# Design review: a minibinder for a DUF3244 domain-containing protein

The target is a DUF3244 domain-containing protein from Pararhodonellum marinum.

Target sequence: MKTLFTFLFAVGFAFMTLANPSNTSLMEASKVEAKDQKVKVRFQEGAGKLMIKIMSSNGKLLHSQRLHVKDALVVPFDLSELPEGEYQVQIENEEEIATYYVASKAPQPAQLPLMAYGKTIDDQTINLLVVGLEEPGVTVNIRTQNGKLVHKDQVEQAEGFSKNYVLKNMKADEVYLELVDTNGRRKNIYF

Starting binder sequence: QTETVTPTDSPYVSKTTIIAFSRENPKYRIIRRLIRKFQRKLRRNGASDEDEEAFLRFLQSLL

This is the structural model for those sequences.
Amino acid sequence: MKTLFTFLFAVGFAFMTLANPSNTSLMEASKVEAKDQKVKVRFQEGAGKLMIKIMSSNGKLLHSQRLHVKDALVVPFDLSELPEGEYQVQIENEEEIATYYVASKAPQPAQLPLMAYGKTIDDQTINLLVVGLEEPGVTVNIRTQNGKLVHKDQVEQAEGFSKNYVLKNMKADEVYLELVDTNGRRKNIYF
Amino acid sequence: QTETVTPTDSPYVSKTTIIAFSRENPKYRIIRRLIRKFQRKLRRNGASDEDEEAFLRFLQSLL
């Protein structure tokens, strides 16, 4: 009943779980999903006796595991202790070997910019809008165009604020704002 | 909305006026929703500096 054909799918960043035109081959009975530094090998019911191998990109064996798959199951692997890079997942039974190439990359943290906008209200009044703060705390430094600090303000409002600064002895076009948040993100606003 | 005016001792800044985005103020419920929608866009695929500035200019016009 089982005429099996083995073929490779290489998906760099993209995940290809649906490209299997075969009938009941080892490739059809199994799926390999990779995300971040984790790999999941999914088996259909009745996949039988098989071995899973995790190998380096050049074929060095890192881990092996024998299974007898009766019911559908998922076998997870955590690669977080291994270097980032490409790995091979090999699934093998008595008749065939299926090899999958997967990329193991740490999750990229969501990097939100410091969201701030400034404008002049008049030639001595500056409005600063800050939104989307995850933590309270923004340092607002008012500097002359050559970088001299003339005023420092600490704003502890959570989430966001709108603040006006009324200057004296200076005009708005003679200064810029330097914003520093609690995570050290910086933004300069010129007028 | 609550506006706080603070005089200063600074030789270069005479006073400041702040409006905080309070969760108790229903006006900022809509603004917070817009900010969260834009933040989800940033997390998915980023935004240009021009798109961010346009969004912030729009928010400022609502305040």

Every structure and outcome here is predicted, and none comes from measurement.

## Design 1

Leu42Thr/Arg57Glu makes no appreciable predicted difference, so the starting binder remains the baseline, the best design so far. In the binder's first helix, Leu42 rests against target Leu112 and Pro113, which the smaller threonine no longer holds. In the second helix, Glu57 meets target Tyr117 as arginine does, suggesting that charge matters little there.

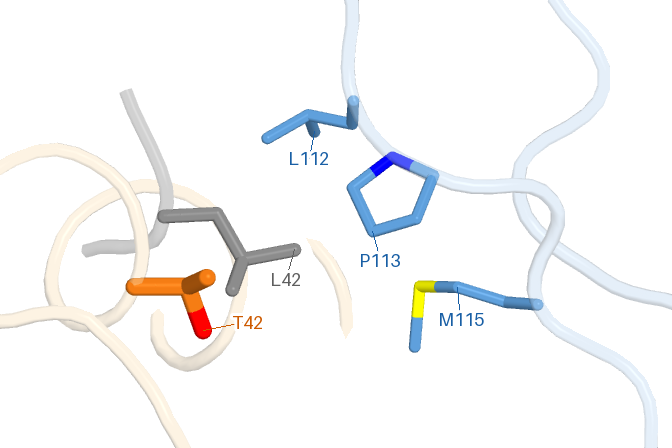
Leu42Thr beside target Leu112, Pro113 and Met115, with the old side chain gray, the new one orange and target residues blue. These views use one predicted model apiece and draw its polar contacts as dashes; some don't hold up in repeat predictions, and the text doesn't count them.

## Design 2

Thr16Tyr/Glu52Asn/Glu53Arg/Phe55Arg brings a large predicted loss and is dropped. In the baseline, Thr16 lies against target Lys163 and Tyr165, while Glu52, Glu53 and Phe55 meet target Lys187, Tyr117 and Met115, respectively. The variant cannot be placed reliably, so its contacts are unknown. Putting a charge where a ring covers methionine is one plausible cause.

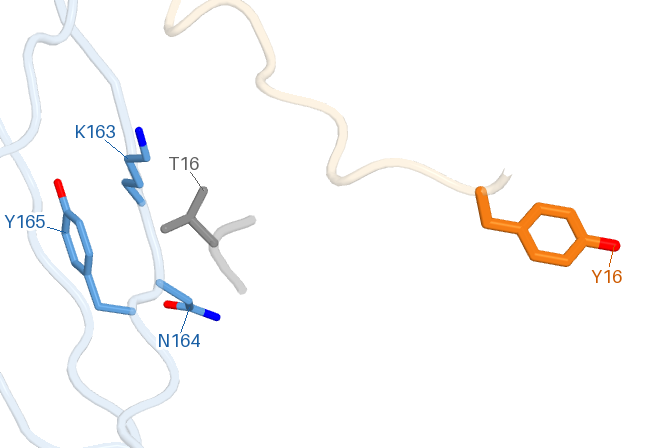
Thr16Tyr, laid onto the baseline pose, near target Lys163, Asn164 and Tyr165.

## Design 3

Ile18Val/Ile19Gln/Arg43Ile/Glu52Tyr comes out level, and the baseline stays. On the binder's pairing strand, Val18 keeps target Lys163 but loses Gln157 and Phe161. Salt bridges to target Glu134 and Lys187 also go, while Tyr52 settles against target Pro113 and Met115 and hydrogen-bonds to the backbone of Leu114 and Met115. These additions may offset the losses.

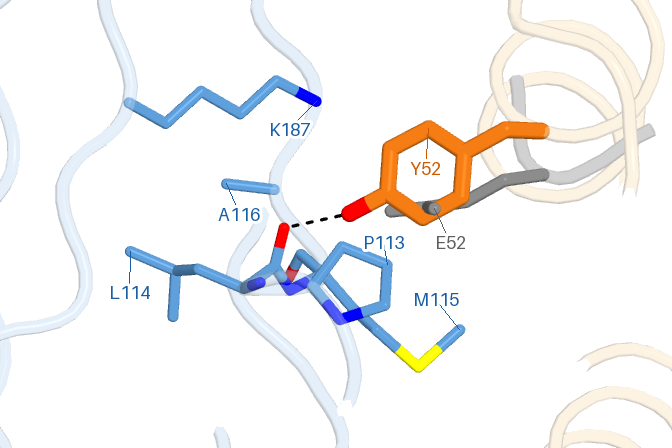
Glu52Tyr with target Pro113, Leu114, Met115 and Lys187.

## Design 4

A large predicted loss follows Thr17Ser/Gln39Asn/Leu56Tyr/Gln60Lys, which is discarded. No dependable pose emerges to explain it. In the baseline, Leu56 covers target Met115, Ala116 and Tyr117, and Gln39 and Gln60 hydrogen-bond to the target's Gly132 backbone and Asn127, respectively. Burying a tyrosine hydroxyl, or placing lysine beside target Lys119, could be costly.

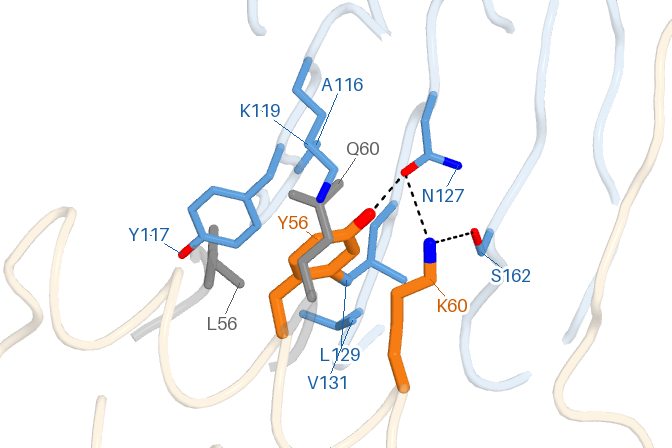
Leu56Tyr/Gln60Lys among target Ala116, Tyr117, Lys119 and Asn127.

## Design 5

Ile19Arg/Ile35Thr gives a predicted gain and becomes the baseline. Arg19 preserves the strand's backbone pairing with target Ser162 and adds a side-chain hydrogen bond to it, and binder Phe21 now touches that serine too. Thr35, in the first helix, retains isoleucine's contact with target Val131. The fuller engagement of Ser162 may explain the gain, though neither swap is tested alone.

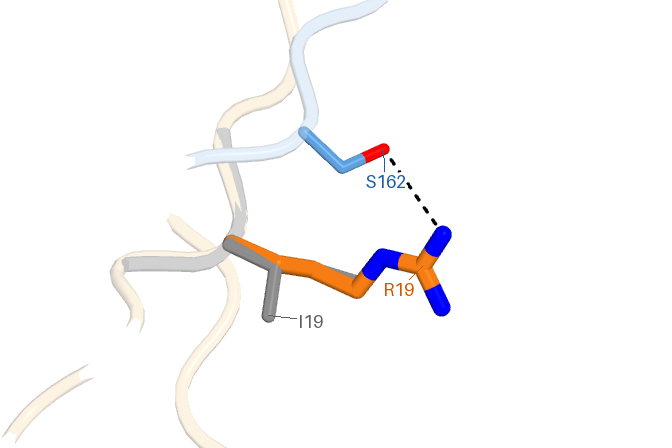
Ile19Arg next to target Ser162.

## Design 6

With Lys15Trp/Ile18Gln/Phe21Trp/Arg23Asn the prediction hardly moves, and the baseline holds. Trp15 pairs with target Val166 as lysine does. Gln18 loses target Phe161, Asn23 gives up a salt bridge to target Glu159, and Trp21, in the loop after the strand, keeps target Val131, Gly160 and Phe161 but leaves Leu129 and Ser162. The contacts do not show why so little is lost overall.

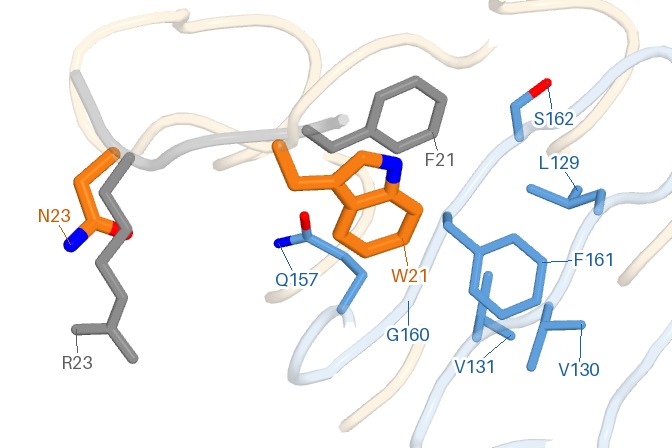
Phe21Trp/Arg23Asn with target Leu129, Val131, Gly160 and Phe161.

## Design 7

Val13Leu/Ile18Tyr/Arg32Leu/Leu42Ile yields a predicted gain, and all four swaps carry forward. Just before the strand, Val13 touches only target His151, whereas the longer leucine also reaches Tyr165, Val166 and Leu167. Tyr18 keeps target Phe161 and Lys163 and extends to Val155.

In the first helix, Leu32 stays against target Glu159 without arginine's salt bridge, and Ile42 keeps leucine's partners. Broader nonpolar contact toward both ends of the strand is a likely source of the gain, but the swaps cannot be separated.

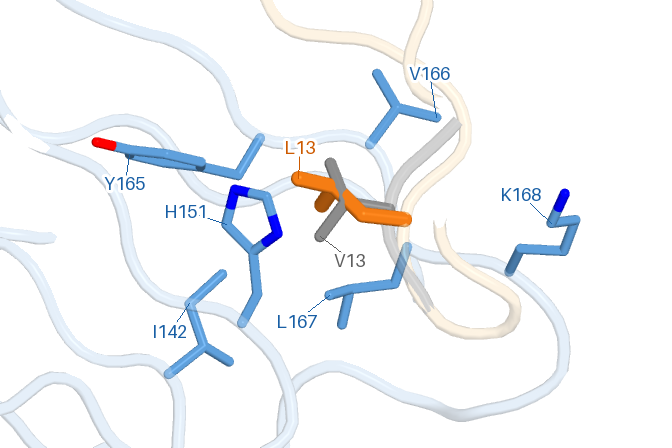
Val13Leu among target His151, Tyr165, Val166 and Leu167.

## Design 8

Leu56Phe/Arg57Ala is predicted to be neutral and is not kept. The ring at 56 spreads beyond leucine's footprint to target Leu129 and Val131. Meanwhile Ala57 falls short of target Tyr117, and binder Gln60 shifts its hydrogen bond from target Asn127 to Lys119. The second helix appears to trade one contact for another.

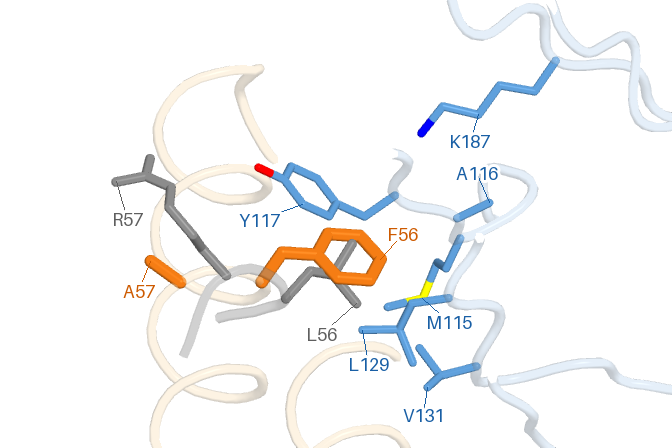
Leu56Phe/Arg57Ala near target Met115, Tyr117, Leu129 and Val131.

## Design 9

Ser14Gly/Arg19Gln/Arg23Ile/Phe55Tyr produces a predicted loss, leaving the baseline in place. Backbone pairing survives at 14 and 19, but glycine lacks the hydroxyl that bonds to the backbone of target Val166 and may loosen the strand. Ile23 only grazes target Glu159, and Tyr55 loses phenylalanine's hold on target Met115. The cost may be shared among them.

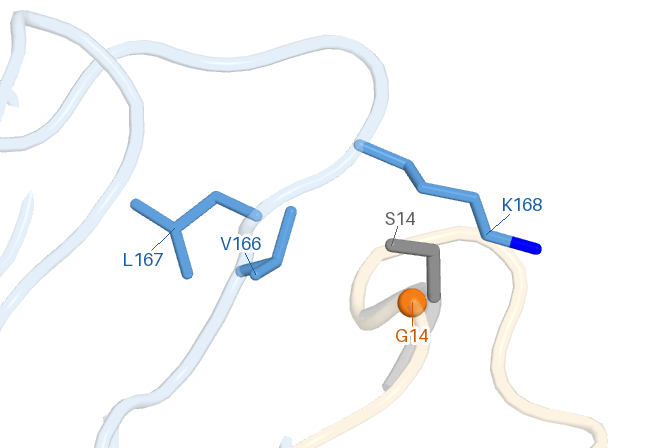
Ser14Gly alongside target Val166, Leu167 and Lys168.

## Design 10

Leu13Met/Tyr18Leu roughly ties with the baseline, which stays. Methionine reaches the same target residues as Leu13, suggesting that either long nonpolar side chain fits. Leu18 holds target Phe161 and Lys163 but not Val155, so that last contact seems dispensable.

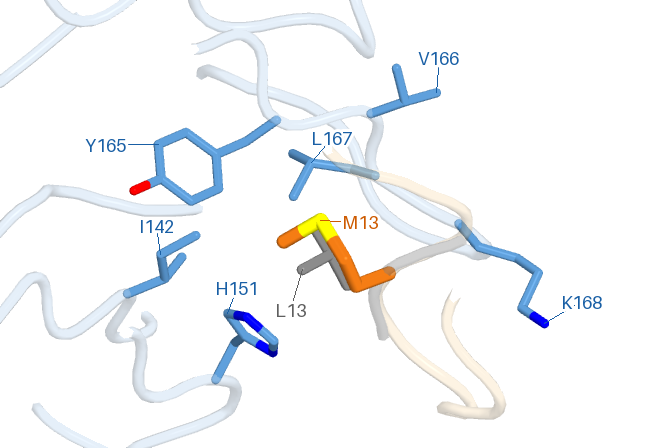
Leu13Met with target His151, Tyr165, Val166 and Leu167.

## Design 11

Tyr18Phe/Gln39Arg brings neither a predicted gain nor a loss and is set aside. Phe18 retains tyrosine's partners and adds target Gln157, so the hydroxyl looks unnecessary. Arg39 keeps the bond to the target's Gly132 backbone and forms a salt bridge with Glu134, while binder Arg36 loses its bridge to target Glu159, perhaps cancelling any benefit.

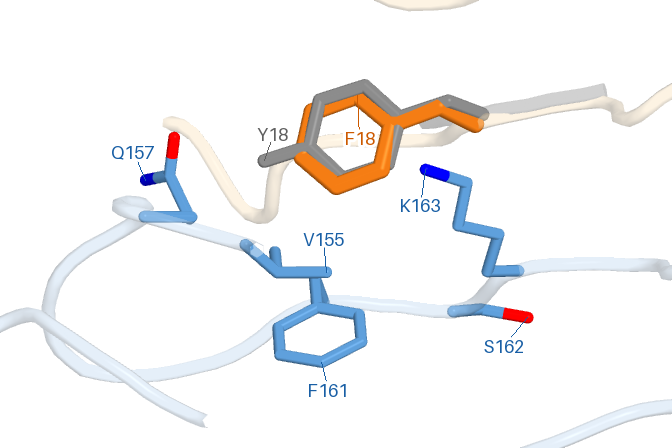
Tyr18Phe near target Val155, Gln157, Phe161 and Lys163, with the old binder laid onto the new pose.

## Design 12

Tyr12Lys/Arg19Lys ends in a predicted loss and is rejected. Lys12, in the loop before the strand, still touches target Val150 and Met170, but loses tyrosine's hydrogen bond to target Lys148. Neighboring binder Ser10 and Pro11 lose their bonds to target Lys168 and Asn169. A positive charge near target lysines may unsettle this loop, although Lys19, which keeps its backbone pairing, could also contribute.

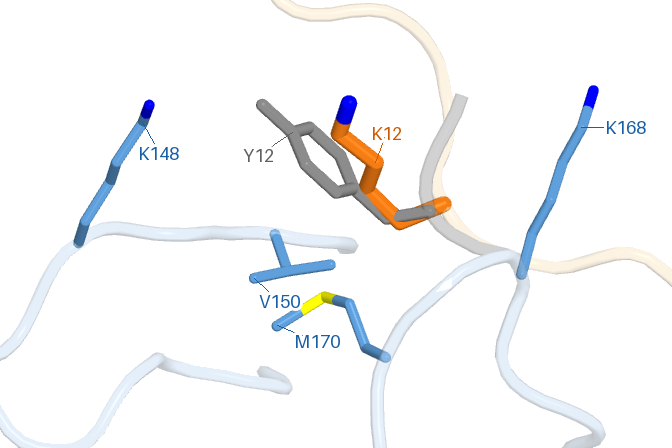
Tyr12Lys among target Lys148, Val150, Lys168 and Met170.

## Design 13

For Tyr18Gly/Phe55Tyr the predicted loss is large, and the baseline stands. Glycine removes the ring covering target Val155, Phe161 and Lys163, leaving only faint contact with Ser162 and Lys163, and it generally favors strands poorly. That is the more visible explanation, since Tyr55 still meets target Met115, but its added hydroxyl may carry a cost too.

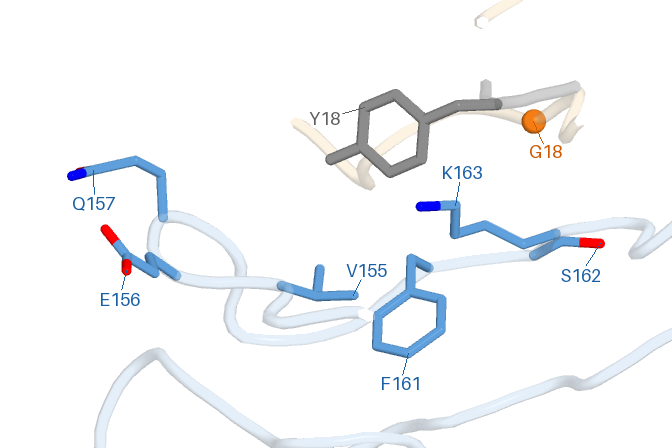
Tyr18Gly opposite target Val155, Phe161, Ser162 and Lys163.

## Design 14

Lys15Arg/Leu56Phe leaves the prediction essentially unchanged and is not adopted. Arg15 engages target Val166 as lysine does. Phe56 again reaches target Leu129 and Val131, and again binder residues 57 and 60 lose their respective links to target Tyr117 and Asn127. Because Arg57 is retained this time, the bulkier ring itself probably displaces its neighbors.

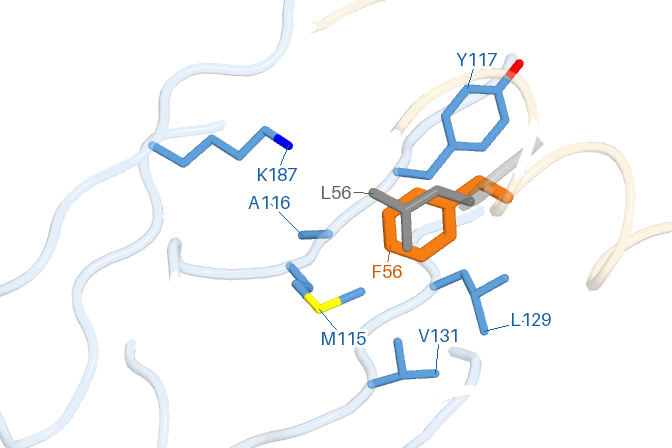
Leu56Phe against target Met115, Tyr117, Leu129 and Val131.

## Design 15

Arg19Pro/Arg23Lys/Gln39Leu/Leu63Ile suffers a large predicted loss and is dropped. Proline has no amide hydrogen to donate, and the backbone pairing with target Ser162 disappears, as does that between binder Phe21 and target Gly160. This break is the likeliest cause. However, Lys23 also lets go of target Glu159, and Leu39 cannot make glutamine's bond to target Gly132. Ile63 remains on target Leu129.

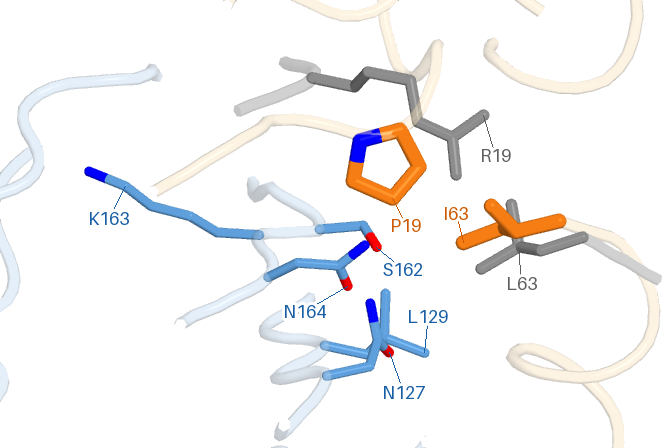
Arg19Pro/Leu63Ile near target Leu129, Ser162, Lys163 and Asn164, with the old binder laid onto the new pose.

## Design 16

Ser14Leu/Arg23Pro/Lys37Arg/Glu52Ile is about even with the baseline and does not replace it. Leu14 keeps its backbone pairing with target Val166 and exchanges serine's side-chain bond for nonpolar contact. Position 37 has no stable target partner either way. Pro23 and Ile52 forfeit salt bridges to target Glu159 and Lys187, which again appear expendable.

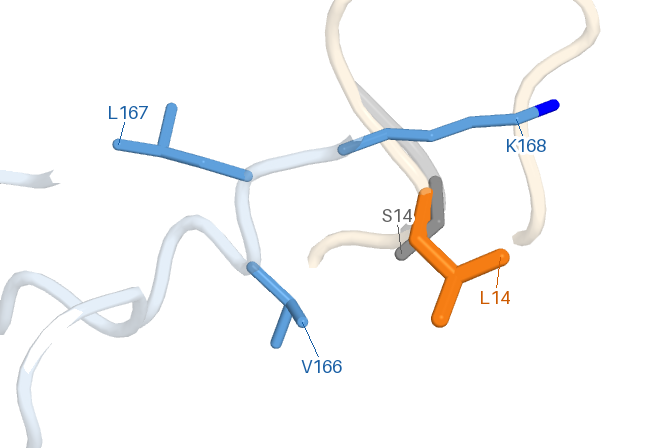
Ser14Leu beside target Val166, Leu167 and Lys168.

## Design 17

Thr17Ile/Gln60His delivers a predicted gain and is the new baseline. Ile17, a branched residue suited to strands, keeps the backbone pairing with target Asn164 and also leans against it. His60 preserves glutamine's contacts with target Tyr117 and Lys119 and its bond to Asn127, while reaching Leu129, which binder Leu63 releases. Either swap may help by adding contact without giving up its own hydrogen bonding.

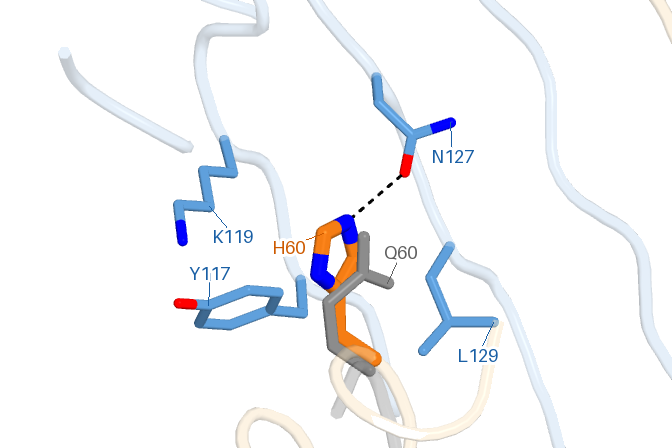
Gln60His among target Tyr117, Lys119, Asn127 and Leu129.

## Design 18

Ile17Ser/Leu32Val/Phe55Tyr/Leu59Tyr shows a large predicted loss and is not kept. Ser17 replaces isoleucine's packing against target Asn164 with a hydrogen bond. The helical residues all change target partners: Val32 moves from Glu159 to Gly132, Tyr55 from Met115 to Tyr117, and Tyr59 from Val131 to Tyr117 and Leu129. The larger, more polar tyrosines may unseat the helices from this nonpolar surface.

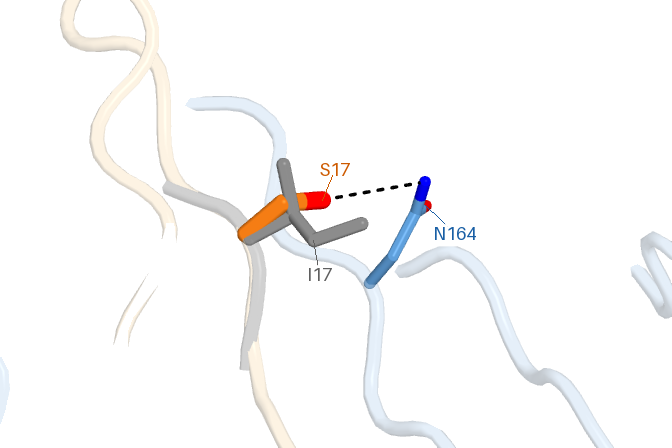
Ile17Ser next to target Asn164.

## The resulting binder

Design 17 is the best overall, with a large predicted gain over the start and a confidently modelled interface. It carries Val13Leu/Thr17Ile/Ile18Tyr/Ile19Arg/Arg32Leu/Ile35Thr/Leu42Ile/Gln60His.

Final binder sequence: QTETVTPTDSPYLSKTIYRAFSRENPKYRIILRLTRKFQRKIRRNGASDEDEEAFLRFLHSLL

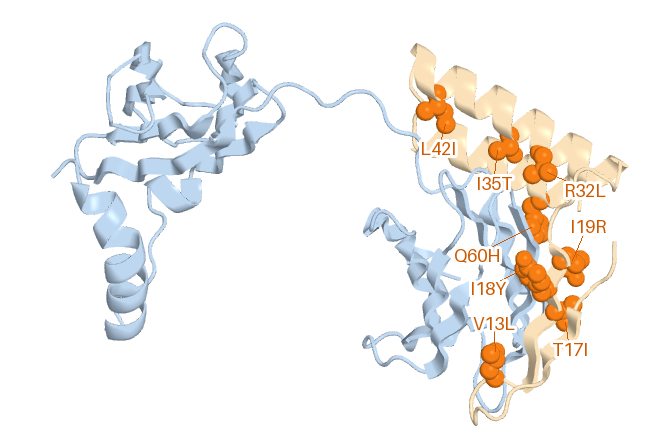
The final complex, with the target pale blue, the binder pale orange and side chains that differ from the start as orange spheres.

## What this target wants

The predictions favor a binder strand, positions 14 to 19, paired through its backbone with target Val166, Asn164 and Ser162. Side-chain preferences are inferred, since no swap is tested alone. In and around the strand, they point to tyrosine at 12, leucine or methionine at 13, isoleucine at 17, an aromatic residue or leucine at 18, arginine at 19 and an aromatic ring at 21.

On the helices, the predictions favor nonpolar Phe55, Leu56 and Leu59 over target Met115, Tyr117 and Val131, with no advantage from a ring at 56. They also favor a hydrogen-bond donor at 39 long enough to reach target Gly132, and histidine at 60 beside target Asn127 and Leu129. Salt bridges from binder positions 23, 32, 43 and 52 appear optional.

The swaps to avoid are proline or glycine in the strand, serine at 17, lysine at 12, and tyrosine or arginine at 55, all of which appear only in designs with a predicted loss.